# Side-chain substitutions in a minibinder against Darcynin 1

The binder covered a surface of Darcynin 1, from Leeia, made of a largely nonpolar helix face, the loop after it and the edge of a strand. The 93-residue minibinder met this surface with its fourth helix, the preceding loop and part of its first helix. All structures and effects on binding were computed predictions, not measurements.

Target sequence: MFKHTFFIHLNATPAWLALSRRARSEYIAQQLFPVFARFPAVNVRFFDGEYFSAQVSDIIMLETNDLPSYYALIDAIRDSEVIQKPYFTVAAILPTVESSLESYEAAPAQGQDLLTIPL

Starting binder sequence: SSELAEIAADFEEALEHQLPEEKLEEAKKKLREFMEIFAKADESGVSPEELEELIDEFMRLFSEKFGKHFPSRSNVQMQLSYFKVQLLKYIDQ

The predicted pose of the binder on its target:
Amino acid sequence: MFKHTFFIHLNATPAWLALSRRARSEYIAQQLFPVFARFPAVNVRFFDGEYFSAQVSDIIMLETNDLPSYYALIDAIRDSEVIQKPYFTVAAILPTVESSLESYEAAPAQGQDLLTIPL
Amino acid sequence: SSELAEIAADFEEALEHQLPEEKLEEAKKKLREFMEIFAKADESGVSPEELEELIDEFMRLFSEKFGKHFPSRSNVQMQLSYFKVQLLKYIDQ
């Protein structure tokens, strides 16, 4: 299980939206995925938010037990054309700790579980 | 070559992070078998287009066999895409 989960909220820019679907697919495979792949200690999932949110187009979920790898990945993303061109803007980065019913039920009766759920 | 060995080592390191231990040695074996086939094809003067077809076939077979054991579909696709990019850069040298 991963100790740290980060949700990066992104908005596609006009530069990204002007690309054809083929150009986007080529960029993702040839440029974007290698940025993430260099840091295999950070698990990544991509979520399309366009159909559900007016405020964000995409969410990236990052999971890791190795915060230095997360820091290095964030630096690499910020240096890439994803951010520098830009193709996307960052609306928020939400650091979290996974909560569960088991964590809640195992906690002492005091409010420790409330402090470990959201950041 | 030493460049191919580095590319293979990078992918093996990623596998160590992303595959369960019981699948890891089989996946590494398949990777090493592919790298040997690729290196021999490259030495024999196989065209860049045919080398890319070998890479794509490996990616398809590897994803079919091991893909469900990665943490997500994005992770396996991401690692295979990076592996291909590195090999294509090697071919273009």

Each candidate was made from the working design, the best binder so far, and compared with it. All substitutions were in the binder.

## Candidate 1: isoleucine in place of His17, methionine in place of Gln77

His17, in the first helix, lay against the target's Pro40 and Ala41, while Gln77, in the fourth, rested on its Phe33. Changing both was predicted to be damaging. Ile17 reached only Pro40 and Met77 merely grazed Phe33, although the binder's Val85 gained the target's Pro34. Thinner packing at either substituted site may have been responsible.

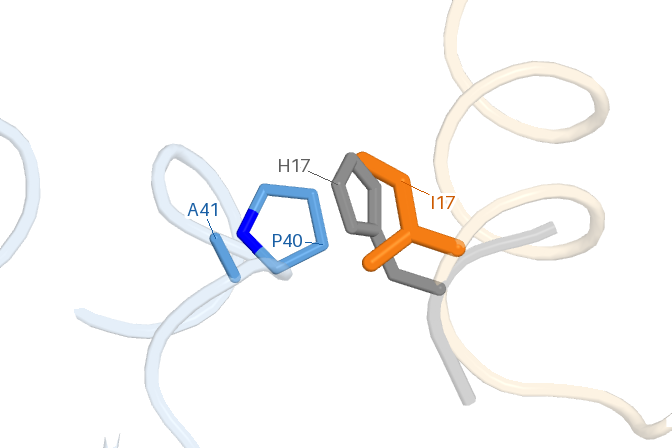
Isoleucine in place of His17 beside target Pro40 and Ala41, with the old side chain gray, the new one orange and target residues blue. Only one of the repeated predictions is pictured each time, with dashes for its possible hydrogen bonds; the description keeps to bonds found in a majority of the models.

## Candidate 2: leucine in place of Ala14, threonine in place of Asn75

Ala14, in the first helix, touched the target's Pro40. Asn75, in the fourth, hydrogen-bonded to the target's Asn43 and Val44 backbone. The pair was predicted to be strongly deleterious, and no reliable binding arrangement emerged. Leucine may have crowded the proline, or the shorter threonine may have missed asparagine's partners.

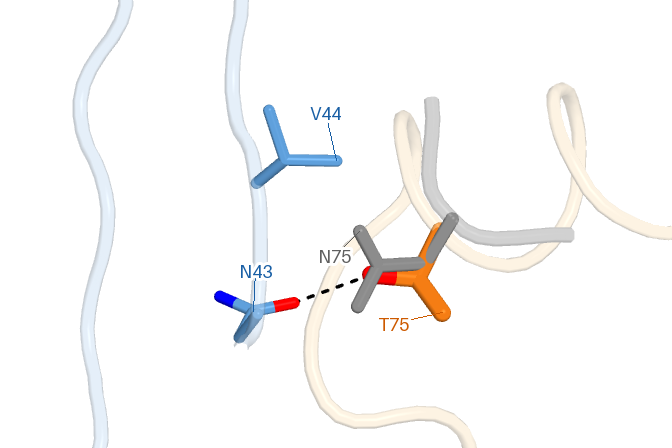
Threonine in place of Asn75, with target Asn43 and Val44.

## Candidate 3: lysine in place of Glu64

This substitution reversed a charge in the third helix, where Glu64 had no stable contact with the target. It underperformed in silico, and the binder could not be placed with confidence. Interface contacts did not explain the result.

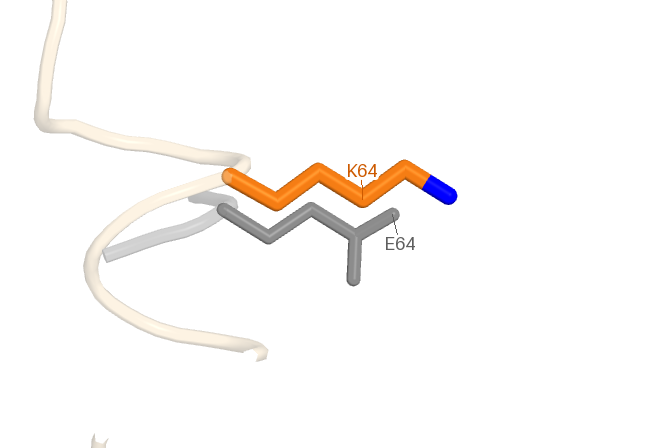
Lysine in place of Glu64, with no target residue near enough to be drawn.

## Candidate 4: alanine in place of Pro71

Pro71, in the loop before the fourth helix, leaned on the target's Asn43. Alanine here was predicted to be damaging. It scarcely reached Asn43, so the proline ring probably supplied useful packing, and may also have stiffened the loop.

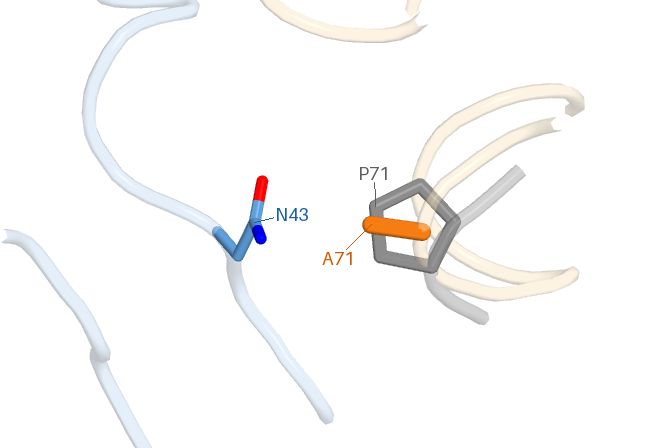
Alanine in place of Pro71, with target Asn43.

## Candidate 5: phenylalanine in place of Met78

Met78 extended from the fourth helix toward the target's Phe33, Phe36 and Val44. With phenylalanine, the candidate underperformed badly in silico and had no dependable placement. Although the patch was hydrophobic, it probably lacked room for a rigid aromatic ring.

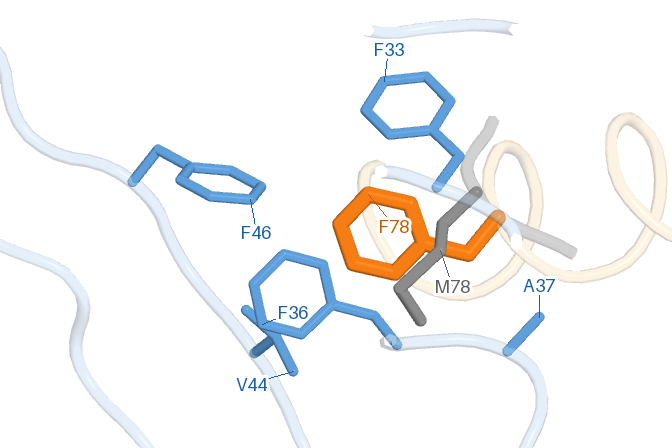
Phenylalanine in place of Met78, with target Phe33, Phe36, Ala37, Val44 and Phe46.

## Candidate 6: glutamate in place of Met78, methionine in place of Gln79

Met78 occupied that same patch, and its neighbour Gln79 touched the target's Ala37 and hydrogen-bonded to its backbone. Together the substitutions were predicted to be highly deleterious, leaving the complex unresolved. Burying a charge among nonpolar groups is costly, and methionine cannot reproduce glutamine's hydrogen bond, so either could have contributed.

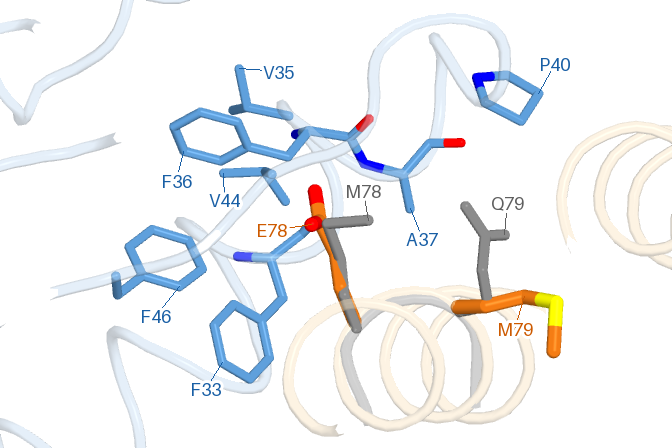
Glutamate in place of Met78 and methionine in place of Gln79, laid onto the earlier design's pose near target Phe33, Phe36, Ala37 and Val44.

## Candidate 7: isoleucine in place of His17, valine in place of Ser74

His17 contacted the target's Pro40 and Ala41, and Ser74, early in the fourth helix, touched its Phe46. This candidate outperformed in silico and became the working design, with both substitutions carried forward.

Ile17 again met only Pro40, while Val74 reached both Phe33 and Phe46 of the target. Elsewhere in the binder, Gln18 settled against Pro40 and Asn75 lost its hydrogen bond to the target's Val44 backbone. Valine plausibly suited the aromatic rings better than polar serine did, but neither substitution was tested alone.

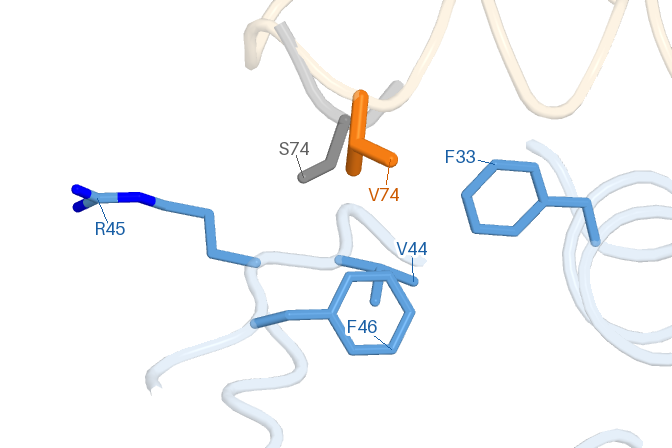
Valine in place of Ser74, with target Phe33, Val44, Arg45 and Phe46.

## Candidate 8: glutamine in place of Val85

Farther along the fourth helix, Val85 rested on the target's Gln30. Glutamine was predicted to be severely damaging, even though it hydrogen-bonded to the Gln30 backbone and touched the target's Pro34. These contacts did not account for the loss, and they showed that an added hydrogen bond need not improve a design.

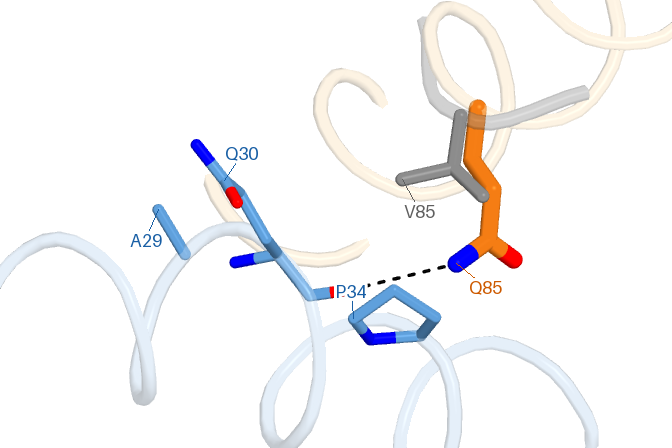
Glutamine in place of Val85, with target Ala29, Gln30 and Pro34.

## Candidate 9: histidine in place of Gln79

Gln79 still lay against the target's Ala37 and hydrogen-bonded to its backbone. The histidine candidate underperformed in silico. His79 touched the target's Ala37 and Pro40 but made no such bond, and the binder's Gln18 stopped packing against Pro40. The ring's new contact apparently did not repay those losses.

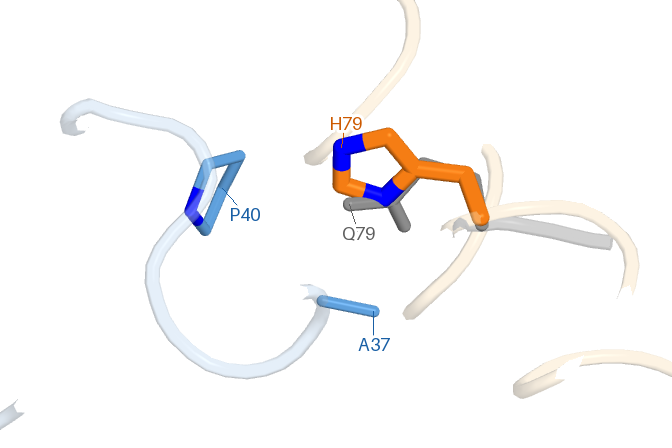
Histidine in place of Gln79, with target Ala37 and Pro40.

## Candidate 10: leucine in place of Gln18, valine in place of Ser81

Gln18, in the first helix, touched the target's Pro40 and hydrogen-bonded to its backbone. Ser81, in the fourth, sat against the target's Ala29 and Phe33. The combination was predicted to be very damaging and yielded no trustworthy complex. Leucine's side chain cannot hydrogen-bond, and branched valine may have been too wide for serine's space.

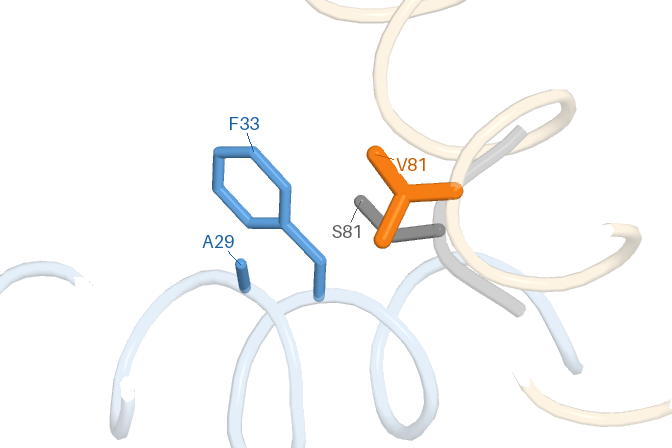
Valine in place of Ser81, with target Ala29 and Phe33.

## Candidate 11: alanine in place of Pro71, tyrosine in place of Ser72

In the binder's loop, Pro71 now only brushed the target's Asn43. Ser72 hydrogen-bonded to Asn43 and the target's Val44 backbone, and lay against its Arg45. Replacing both was predicted to be strongly deleterious, with no convincing fit to the target. Alanine alone had already underperformed in an earlier design, and bulky tyrosine may also have pushed the loop off the strand.

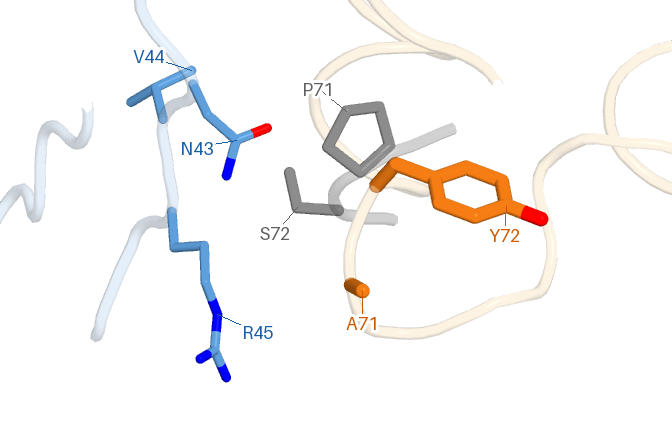
Tyrosine in place of Ser72 and alanine in place of Pro71, with target Asn43, Val44 and Arg45.

## Candidate 12: alanine in place of Met78

In the working design, Met78 touched the target's Phe33, Phe36, Val44 and Phe46. Shortening it to alanine was predicted to be advantageous, and this candidate became the working design.

Ala78 rested on the target's Phe33 and Ala37. The binder's Asn75 exchanged its hydrogen bond to the target's Asn43 for packing against it, and gained hydrogen bonds to the Val42 and Val44 backbone. The binder's Val74 lost contact with Phe33, as did its Tyr82 with the target's Arg38. A small side chain may have let the helix seat better against the strand edge, which would also fit the poor showing of phenylalanine and of the glutamate-containing pair.

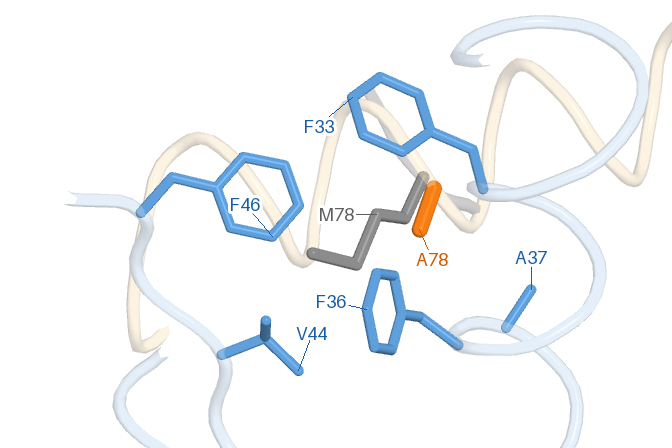
Alanine in place of Met78, with target Phe33, Phe36, Ala37, Val44 and Phe46.

## Candidate 13: isoleucine in place of Ala14, lysine in place of Gln18

Both original residues touched the target's Pro40, and Gln18 also hydrogen-bonded to its backbone. The candidate underperformed by a wide margin in silico, and its position on the target was uncertain. Extra bulk at position 14 or the loss of glutamine's amide could each have disturbed the fit around the proline.

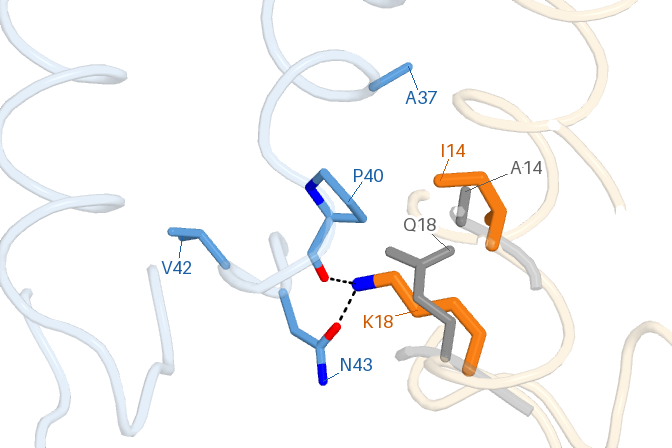
Lysine in place of Gln18 and isoleucine in place of Ala14, with target Ala37, Pro40, Val42 and Asn43.

## Candidate 14: alanine in place of Glu36 and of Ser81

The binder's Glu36, in the second helix, had no persistent target contact, whereas Ser81 touched the target's Ala29 and Phe33. The pair was predicted to be neutral and was not carried forward. Ala36 likewise made no lasting contact, and Ala81 kept serine's partners, suggesting that the hydroxyl was dispensable.

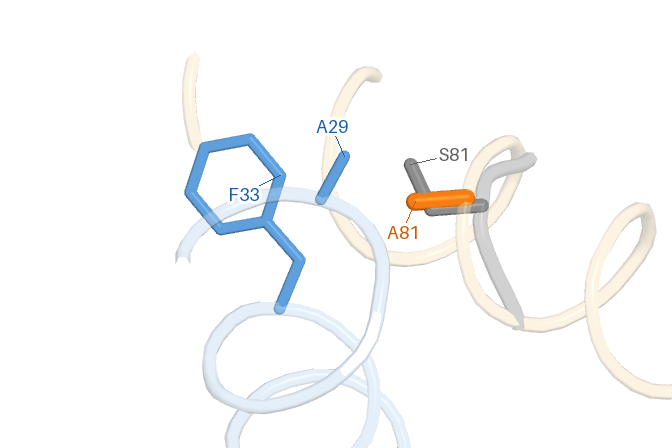
Alanine in place of Ser81, with target Ala29 and Phe33.

## Candidate 15: leucine in place of Ala14, serine in place of Asn75

Ala14 sat against the target's Pro40, while Asn75 touched its Asn43 and hydrogen-bonded to its Val42 and Val44 backbone. These substitutions were predicted to be severely damaging, and no credible bound structure resulted. Serine may have been too short to bridge the backbone groups, but leucine accompanied both changes at position 75, so their effects could not be separated.

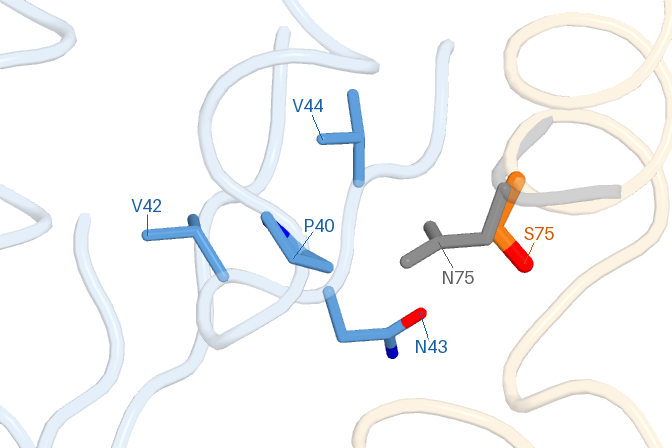
Serine in place of Asn75, laid onto the earlier design's pose near target Pro40, Val42, Asn43 and Val44.

## Candidate 16: glutamate in place of Gln79

Gln79 had kept its packing and backbone hydrogen bond with the target's Ala37. Glutamate, though almost identical in shape, was predicted to be highly deleterious and left the binding mode undefined. Glutamine's amide can donate a hydrogen bond to a backbone carbonyl, whereas a carboxylate cannot. Loss of that bond would fit the histidine and methionine candidates too, and the negative charge may have added to the cost.

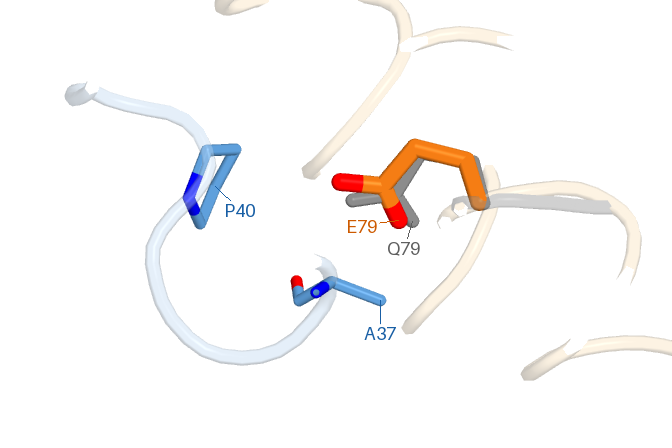
Glutamate in place of Gln79, laid onto the earlier design's pose near target Ala37 and Pro40.

## The final design

The best design overall was candidate 12, which carried isoleucine in place of His17, valine in place of Ser74 and alanine in place of Met78. It far outperformed the starting binder in silico, and its interface was modelled with confidence.

Final binder sequence: SSELAEIAADFEEALEIQLPEEKLEEAKKKLREFMEIFAKADESGVSPEELEELIDEFMRLFSEKFGKHFPSRVNVQAQLSYFKVQLLKYIDQ

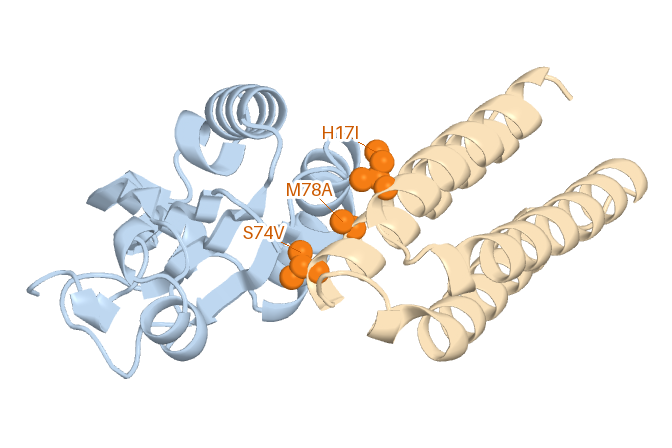
The whole final complex, with the target pale blue, the binder pale orange and the side chains that differ from the start as orange spheres.

## What this target wants from a binder

Along the target's helix, the predictions favored small binder side chains: alanine at position 78 against Phe33 and Ala37, and serine or alanine at 81 against Ala29 and Phe33. The binder's Gln77 and Tyr82 completed that face, resting on the target's Phe33 and Pro34 respectively.

At the target's loop and strand, the predictions favored polar groups able to reach the backbone. The binder's Gln79 bonded to Ala37, Gln18 to Pro40, Asn75 to Val42 and Val44, and Ser72 to Val44. Only Gln79 was changed alone, so its case was the firmest. Nonpolar packing surrounded these bonds, with the binder's Ala14 and Ile17 on the target's Pro40, Pro71 on Asn43, and Val74 on Val44, Arg45 and Phe46. Ile17 and Val74 were favored only as a pair.

The predictions disfavored phenylalanine at binder position 78, histidine or glutamate at 79, alanine at 71, glutamine at 85 and lysine at 64. Paired substitutions also argued, less directly, against bulk at 14 or 72, charge at 78, and giving up the amides at 18 and 75.